Biochemist: The target is a DUF3467 domain-containing protein from Rhodospirillales: MADEQLDEHFVELVSSVSHANGVFRVTLGQQVEAGTTRPVTRLLIPANQLQAVLRGVADGANEIREKLQSQAKDDAKDDGDDGDDKKKTASSRKPAAKK

The starting antibody Fv, numbered sequentially along each chain, is: VH: QVQLPESGPRLVKPSETLSLTCSVSGESIDEYLSDWTWIRQHPGKGLEWIGNIDGNEYKYYSPSLKTRLTISIDTSKNQFYLRLNSATAADTAVYYCARQTRILEPRVLGLHKMDVWGQGTTVTVSS VL: DIVMTQSPLSLPVTPGEPASISCRSSQSELESWFPITYDWYLQKPGQSPQLLIYLVSKRASGVPDRFSGSGSGTYFTLKISRVEAEDVGVYYCMQGSIYSRTFGQGTKVEIK

Predicted structure:
């Protein structure tokens, strides 16, 4: 059945894309220094499925983003009872990598 | 040289279906690097994206037109089509077809550029 | 629900002088978890639009190097280092994603 554990790879970016014979080779990697990447794994995607794969990832991510935004609104409504700690501003709720 | 002439009736009566054809030459319409797009321009106004379709019939439509809009493809004729039901005077515009070519940059995989445009065809919706 | 706002809407220029057009994206796309492109198109009088710049700053094939794009976040600029008579027309910025495309309202560039 489907009890087997899948291999998992931590990746941060797409490091290269090539195609030949109707197949895209999408290399996923990590940034190790400014301007330098290390390949981690490679996906082989039939060319006529590339858009469907990319849209599937985007649709899934967007559904999660919308659910998290709805949860944040619900949590903000519920905070009124304990009012003891202040929430940070909206800018501090987001990833602030450049701050 | 890729060319994208648009064709179809210049005059459409209100409530009828606006139907246009884009004929693609110089490239196969099922090329996996390209999507096919409709854009319009109302008189004296700017550009408005209508929707697009790829060779696998995967589609995206502008939300404002989605309920009246059908985009379809016929790979055997190397053509793609626009149908906009229940036309009104607000649909009077120049209609363009365009090619969206996939950007093969790793960090932006999945994005396209509209690098080839048709000459445009004017459609008037009037009694 | 993206709005792309261009400034100025009308830009009279003198040949040989620089020109600059700006474009601002509304806030609803600032939180995108997927890639976005920002493009510039030129529609010369009586012609179809043509691609000038994609991905903020990349020139399309055949576009002269006097055209340059820049920007980040929600604010983007097209610059023409020295305007030529053939550069007249309406310039559009556009935001594109895997789902949709949204054009700005256009900037009409004319020789004065």
């Amino acid at each position: 059945m489907a009890d087997e554990q899948l291999d998992e790879h931590f990746v941060e970016l797409v490091s290269s894309v090539s195609h030949a014979n109707g197949v895209f080779r999408v290399t996923l990697g990590q940034q190790v220094e400014a301007g330098t990447t290390r390949p981690v794994t490679r996906l082989l995607i039939p060319a006529n499925q590339l858009q469907a794969v990319l849209r599937g990832v985007a649709d899934g991510a967007n559904e999660i983003r919308e659910k998290l935004q709805s949860q944040a609104k619900d949590d903000a409504k519920d905070d009124g009872d304990d009012g003891d700690d202040k929430k940070k501003t909206a800018s501090s709720r987001k990833p602030a990598a450049k701050k | 040289q890729v060319q994208l002439p648009e064709s179809g009736p210049r005059l459409v009566k209100p409530s009828e279906t606006l139907s246009l054809t884009c004929s693609v030459s110089g490239e196969s319409i099922d090329e996996y690097l390209s999507d096919w797009t409709w854009i319009r321009q109302h008189p004296g106004k700017g550009l408005e994206w209508i929707g697009n379709i790829d060779g696998n019939e995967y589609k995206y439509y502008s939300p404002s037109l989605k309920t009246r809009l059908t985009i379809s493809i016929d790979t055997s004729k190397n053509q793609f089509y626009l149908r906009l039901n229940s036309a009104t005077a607000a649909d009077t515009a120049v209609y363009y077809c365009a090619r969206q070519t996939r950007i093969l940059e790793p960090r932006v995989l999945g994005l396209h550029k509209m690098d080839v445009w048709g000459q445009g065809t004017t459609v008037t919706v009037s009694s | 629900d993206i709005v792309m706002t261009q400034s100025p809407l009308s830009l009279p220029v003198t040949p040989g002088e620089p020109a600059s057009i700006s474009c601002r994206s509304s806030q609803s796309e600032l939180e995108s978890w997927f890639p976005i492109t920002y493009d510039w198109y030129l529609q010369k009088p009586g012609q179809s639009p043509q691609l000038l710049i994609y991905l903020v700053s990349k020139r399309a094939s055949g576009v002269p190097d006097r055209f340059s794009g820049s920007g980040s976040g929600t604010y983007f600029t097209l610059k023409i280092s020295r305007v030529e008579a053939e550069d007249v027309g309406v310039y559009y910025c556009m935001q594109g994603s895997i789902y949709s495309r949204t054009f700005g309202q256009g900037t009409k560039v004319e020789i004065k």

Structural biologist: Every structure and binding outcome here comes from prediction rather than measurement.

Biochemist: The first round is heavy-chain L109F. The leucine rests against target Val17, Val26, Leu50 and Leu54. How would you characterise the impact on the bound state?

Structural biologist: It is essentially unaltered in the prediction, so the starting design remains our reference. Phenylalanine keeps those partners except Val26, while neighbouring contacts rearrange. This hydrophobic patch seems to accept a ring without rewarding it.

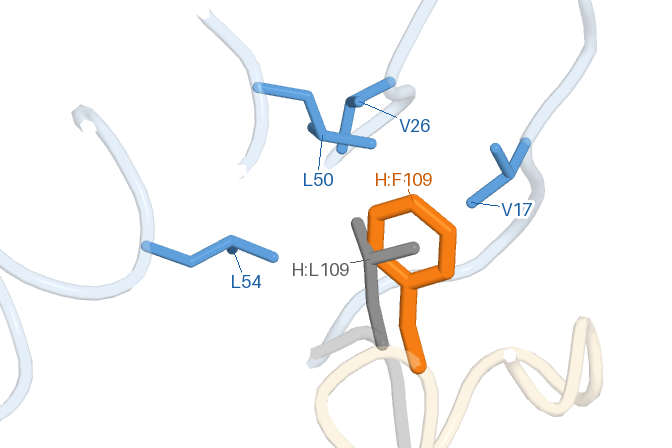
Heavy-chain L109F, old side chain gray and new orange, with target Val17, Val26, Leu50 and Leu54 in blue. Dashes in these pictures mark polar contacts in a single prediction; the text goes by what most predictions agree on, which may be fewer bonds.

Biochemist: Next come heavy-chain N56Y and light-chain W33E together. The asparagine hydrogen-bonds to the backbone of target Asn48; the tryptophan lies on target Ala61, Ile64 and Arg65. If I order this variant, should I expect better or worse binding?

Structural biologist: Worse; predicted binding drops. No reliable pose emerges. Losing either the hydrogen bond or the aromatic cover on the helix could be responsible.

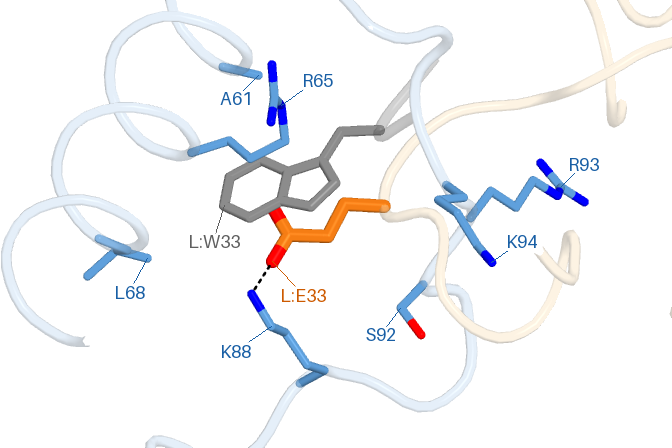
Light-chain W33E with target Ala61, Arg65, Leu68, Lys88, Ser92, Arg93 and Lys94.

Biochemist: Heavy-chain Tyr32 hydrogen-bonds to target His19 and nestles against it, Phe24 and Ala47. Is Y32S predicted to strengthen or weaken binding?

Structural biologist: To weaken it. The variant's placement is uncertain, but serine is probably too short to reach the surface that the ring covers.

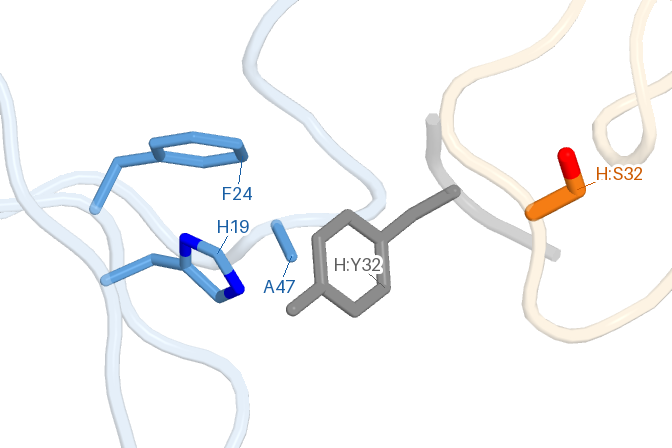
Heavy-chain Y32S, overlaid on the reference pose, with target His19, Phe24 and Ala47.

Biochemist: Heavy-chain Lys59 only grazes target Arg55. Might K59Y make this a weaker binder?

Structural biologist: Not weaker, just about equivalent in the prediction, so the reference stands. The new contacts can't be read reliably, though such a peripheral lysine may have little to lose.

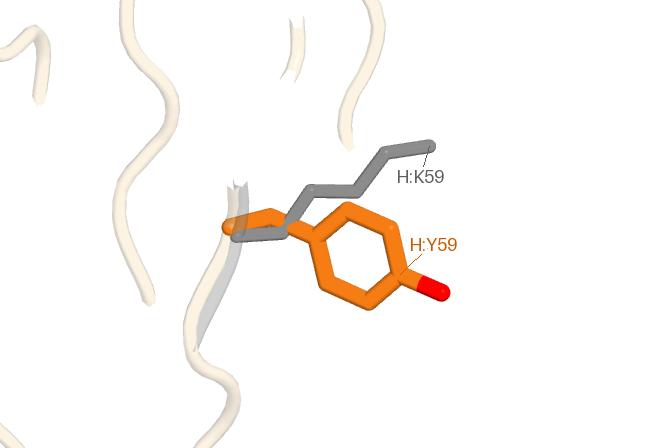
Heavy-chain K59Y, overlaid on the reference pose, with no target residue near enough to draw.

Biochemist: Heavy-chain Tyr58 leans on target Arg55. Does Y58W cost us anything?

Structural biologist: No cost; predicted binding holds, and we keep the reference. The pose shifts, but tryptophan still meets Arg55, and the larger ring apparently adds nothing useful.

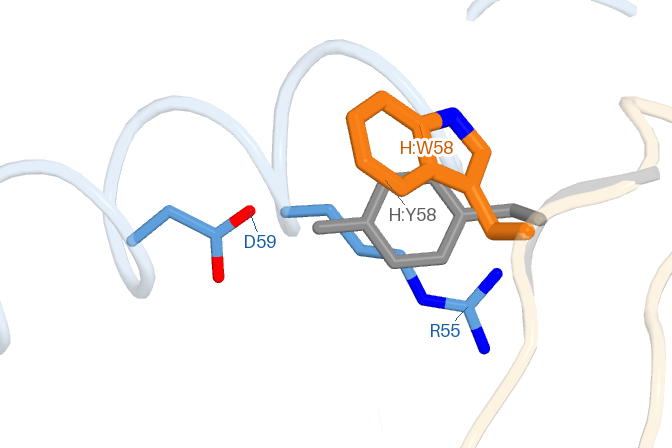
Heavy-chain Y58W with target Arg55 and Asp59, the old binder overlaid on the new pose.

Biochemist: This round pairs heavy-chain V108S with light-chain Y99H. The valine has no stable target contact; the tyrosine touches target Ala58 and Asp59, hydrogen-bonding to both backbones and the aspartate side chain. What happens to the bound state?

Structural biologist: It is predicted to be stabilised, and both swaps enter the reference. Histidine keeps a hydrogen bond to Asp59 and sits against target Ala58 and Asn62, while the serine finds no steady partner. Heavy-chain Tyr60 also gains contact with target Asp59, and light-chain Phe34 with target Ala61. The smaller ring may let the helix settle closer, but neither swap can be credited alone.

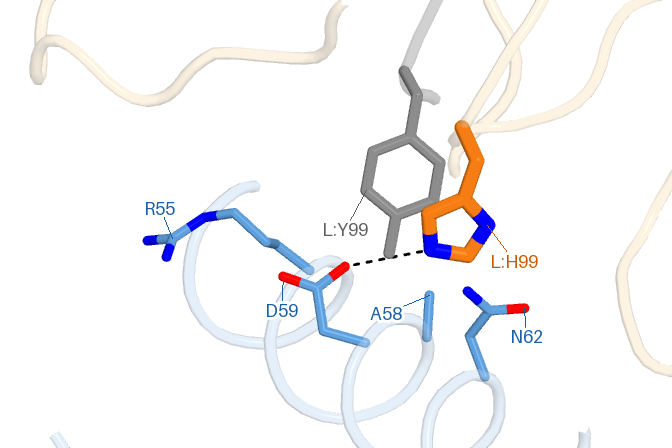
Light-chain Y99H with target Arg55, Ala58, Asp59 and Asn62.

Biochemist: Heavy-chain His112 just brushes target Gln51. Does the H112K variant bind better or worse than the reference?

Structural biologist: Worse, by prediction, and without a dependable pose. So faint a contact doesn't explain the drop; the histidine may help shape its own loop.

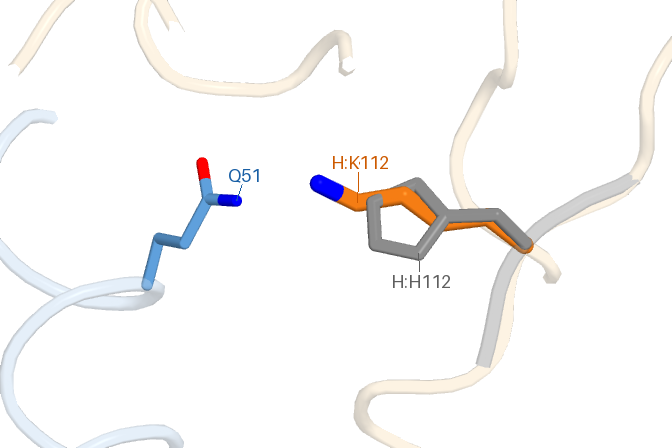
Heavy-chain H112K, overlaid on the reference pose, with target Gln51.

Biochemist: Back to heavy-chain Tyr58, lying against target Arg55. Is Y58D expected to strengthen or weaken binding?

Structural biologist: Neither; predicted binding stays about the same, and tyrosine remains. Aspartate touches Arg55 without forming a salt bridge. Since tyrosine, tryptophan and aspartate fare alike, this position looks permissive.

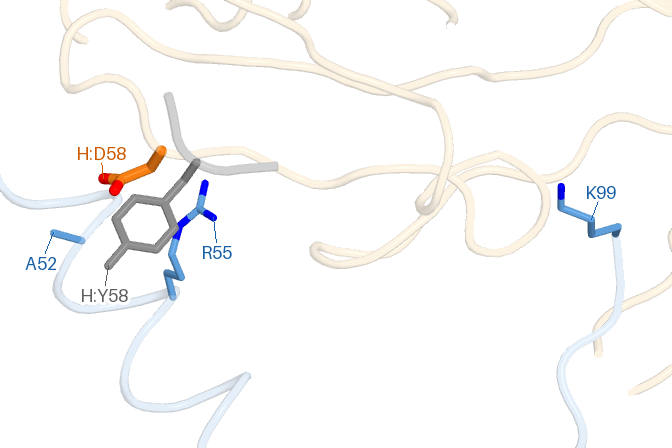
Heavy-chain Y58D with target Ala52, Arg55 and Lys99.

Biochemist: Heavy-chain Tyr32 still hydrogen-bonds to target His19 and contacts Phe24 and Ala47. I wonder whether Y32N gives a weaker binder.

Structural biologist: Yes, a weaker one in the model. Asparagine makes no lasting target contact. Heavy-chain Asp35 and Asp54 gain salt bridges to target Arg55, but these apparently can't make up for the missing ring.

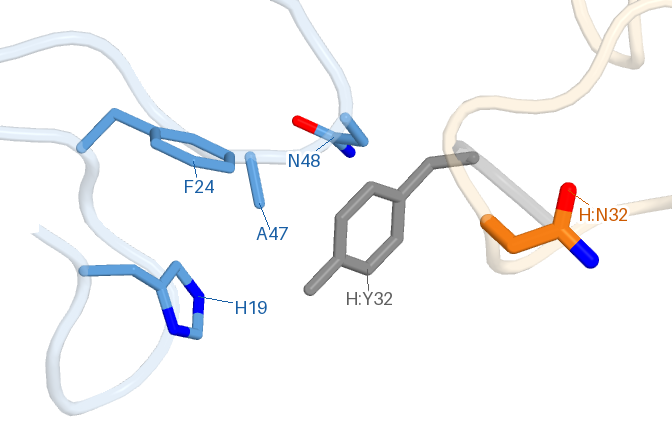
Heavy-chain Y32N with target His19, Phe24, Ala47 and Asn48.

Biochemist: Heavy-chain Ser34 has no consistent contact with the target. Is there any cost to S34I?

Structural biologist: No, it gains predicted binding and becomes the reference. Isoleucine only skims target Gln51, but heavy-chain Leu33 now packs against target Phe24 and Leu50, and heavy-chain Asp54 forms a salt bridge with target Arg55. Meanwhile, heavy-chain Tyr32 gives up its hydrogen bond to target His19 and its contact with Phe24. The benefit looks indirect: the branched side chain may reposition the loop, bringing its neighbour onto hydrophobic surface.

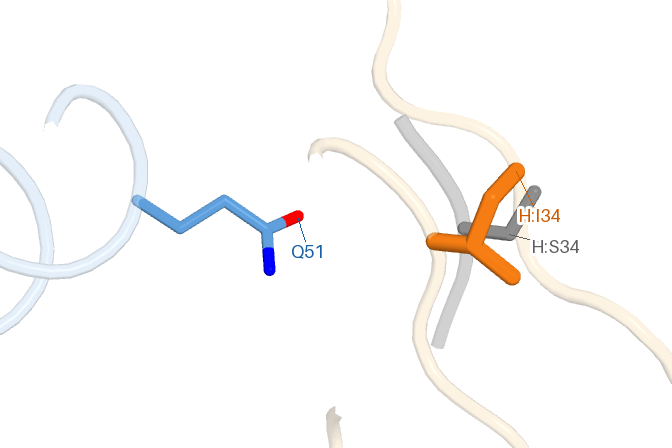
Heavy-chain S34I with target Gln51.

Biochemist: Now take heavy-chain L33F and I34N together, replacing that leucine on target Phe24 and Leu50 and the isoleucine beside Gln51. How does the bound state respond?

Structural biologist: It is greatly destabilised in the prediction, with no trustworthy pose. Phenylalanine might crowd the patch, or polar asparagine might undo the loop arrangement; this round can't separate them.

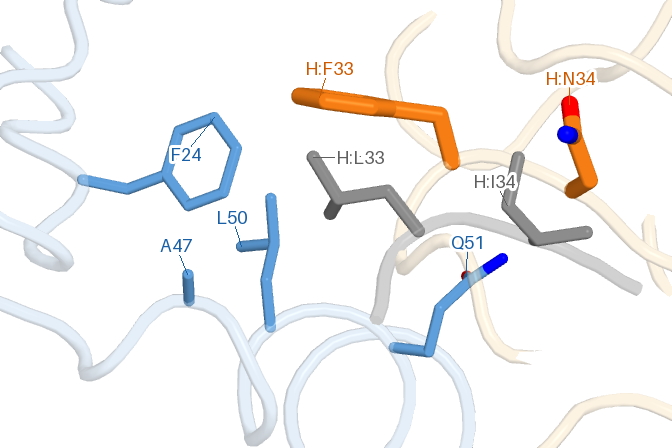
Heavy-chain L33F and I34N with target Phe24, Ala47, Leu50 and Gln51.

Biochemist: Suppose I order heavy-chain P106L with light-chain W33Y. The proline lies along target Val14 to Val17, and the tryptophan on target Ala61, Ile64, Arg65 and Leu68. Better or worse?

Structural biologist: Far worse; predicted binding falls sharply, and the new contacts are unclear. Leucine lacks proline's backbone constraint and tyrosine offers less surface than tryptophan, so the fit to the strand, the helix or both may suffer.

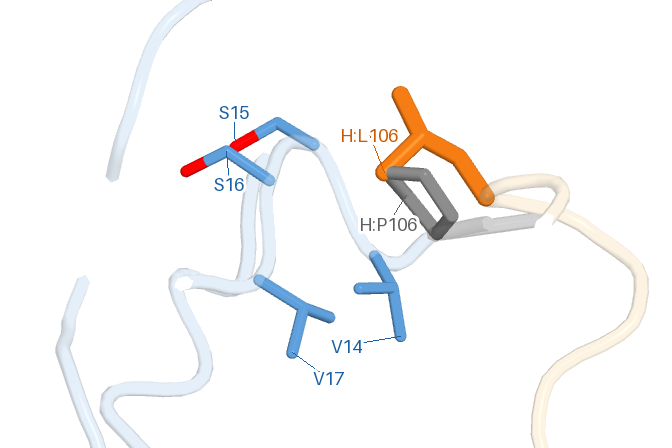
Heavy-chain P106L with target Val14, Ser15, Ser16 and Val17.

Biochemist: Light-chain Phe34 covers target Ala58, Ala61 and Asn62, while light-chain His99 touches Ala58 and Asn62 and hydrogen-bonds to Asp59. Do F34S and H99V together strengthen or weaken binding?

Structural biologist: They are predicted to weaken it greatly, leaving no clear pose. Small alanines leave room for rings to lie against a helix, and this pair removes both rings and a hydrogen-bonding group. Any of those losses could matter.

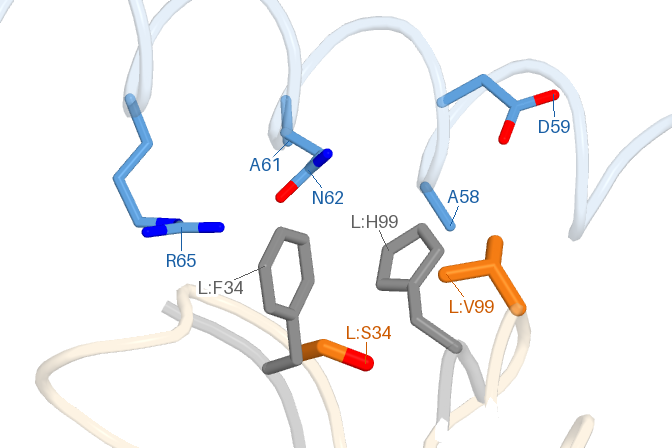
Light-chain F34S and H99V with target Ala58, Asp59, Ala61, Asn62 and Arg65.

Biochemist: Heavy-chain Asp54 hydrogen-bonds to target Gln51 and makes that salt bridge with Arg55. Could you tell me whether D54I weakens the binder?

Structural biologist: Yes, it is computed to be much weaker. The geometry is unresolved, but isoleucine can supply neither interaction, which probably leaves those polar target groups less well partnered.

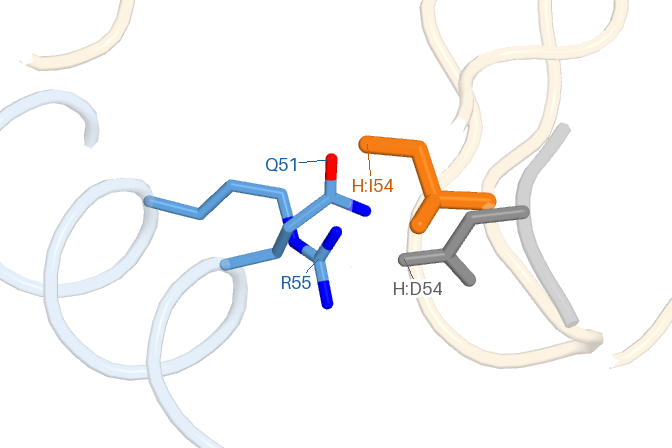
Heavy-chain D54I, overlaid on the reference pose, with target Gln51 and Arg55.

Biochemist: Heavy-chain Tyr32 now rests on target Ala47 and Asn48. Does Y32G cost any binding?

Structural biologist: Yes, a great deal is lost in the prediction, and no convincing pose appears. Glycine removes the side chain and may loosen the loop. Together with serine and asparagine, it suggests that the ring's bulk matters, even without the bond to target His19.

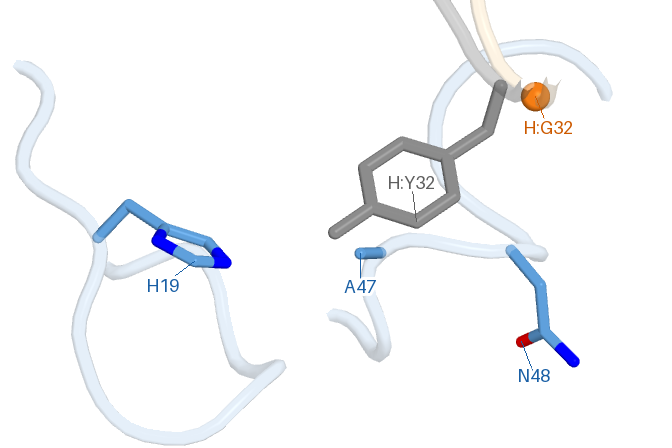
Heavy-chain Y32G with target His19, Ala47 and Asn48.

Biochemist: Heavy-chain Pro106 runs against target Val14, Ser15, Ser16 and Val17. How would you describe the effect of P106F on the bound state?

Structural biologist: The modelled bound state is strongly destabilised. The new contacts can't be trusted, but as with the leucine variant, a larger residue may spoil a compact turn that fits the strand. Here the proline swap alone is enough.

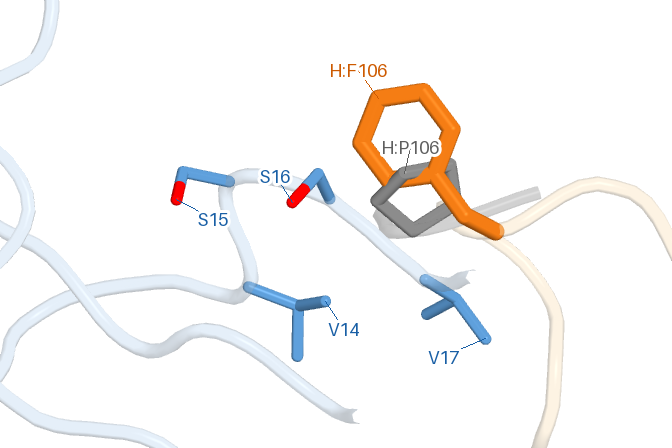
Heavy-chain P106F with target Val14, Ser15, Ser16 and Val17.

Biochemist: Heavy-chain Arg102 hydrogen-bonds to target Gln51 and presses against it and Leu54. Would an R102M variant bind better or worse than the reference?

Structural biologist: Far better by prediction, making it the new reference. Methionine keeps both packing partners without the hydrogen bond, while light-chain Ile98 loses contact with target Leu54 and Arg55. The contacts alone don't explain so large a gain. Plausibly, a neutral, flexible side chain is easier to bury beside Leu54 and avoids placing positive charge near Arg55.

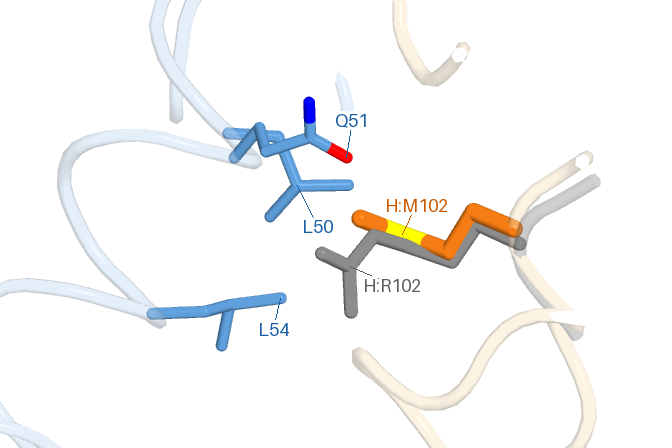
Heavy-chain R102M with target Leu50, Gln51 and Leu54.

Biochemist: Which design comes out best overall?

Structural biologist: The one carrying heavy-chain S34I, R102M and V108S with light-chain Y99H. Its predicted binding is far better than the starting design's, with moderate confidence in the modelled interface. Its sequence is: VH: QVQLPESGPRLVKPSETLSLTCSVSGESIDEYLIDWTWIRQHPGKGLEWIGNIDGNEYKYYSPSLKTRLTISIDTSKNQFYLRLNSATAADTAVYYCARQTMILEPRSLGLHKMDVWGQGTTVTVSS VL: DIVMTQSPLSLPVTPGEPASISCRSSQSELESWFPITYDWYLQKPGQSPQLLIYLVSKRASGVPDRFSGSGSGTYFTLKISRVEAEDVGVYYCMQGSIHSRTFGQGTKVEIK

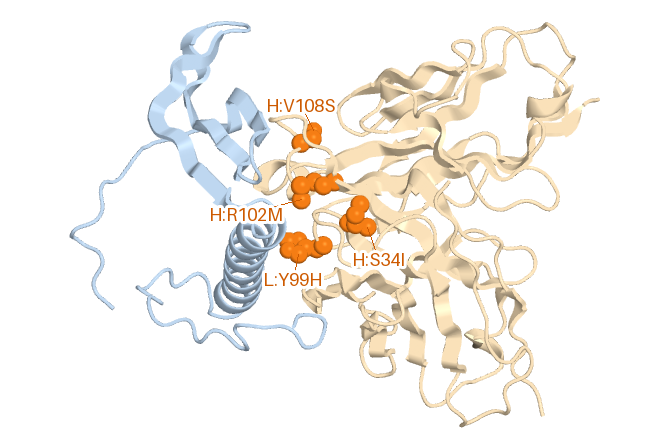
The whole final complex, target pale blue and binder pale orange, with side chains that differ from the start as orange spheres.

Biochemist: So what does this target want from a binder?

Structural biologist: The predictions favour hydrophobic packing around a few well-placed polar groups. Near target Gln51, Leu54 and Arg55, they prefer uncharged methionine at heavy-chain 102 and an acidic partner at heavy-chain 54. They also favour a large ring at heavy-chain 32, isoleucine at 34, which seems to help Leu33 reach target Phe24 and Leu50, and compact proline at heavy-chain 106 against the strand.

Along the target helix from Ala58 to Leu68, they favour aromatic light-chain Trp33 and Phe34 and hydrogen-bonding His99, although that evidence comes entirely from paired swaps. Heavy-chain 58, 59 and 109 tolerate the replacements tried. The heavy-chain changes they disfavour are shrinking Tyr32, enlarging Pro106, making Asp54 hydrophobic and turning His112 into lysine.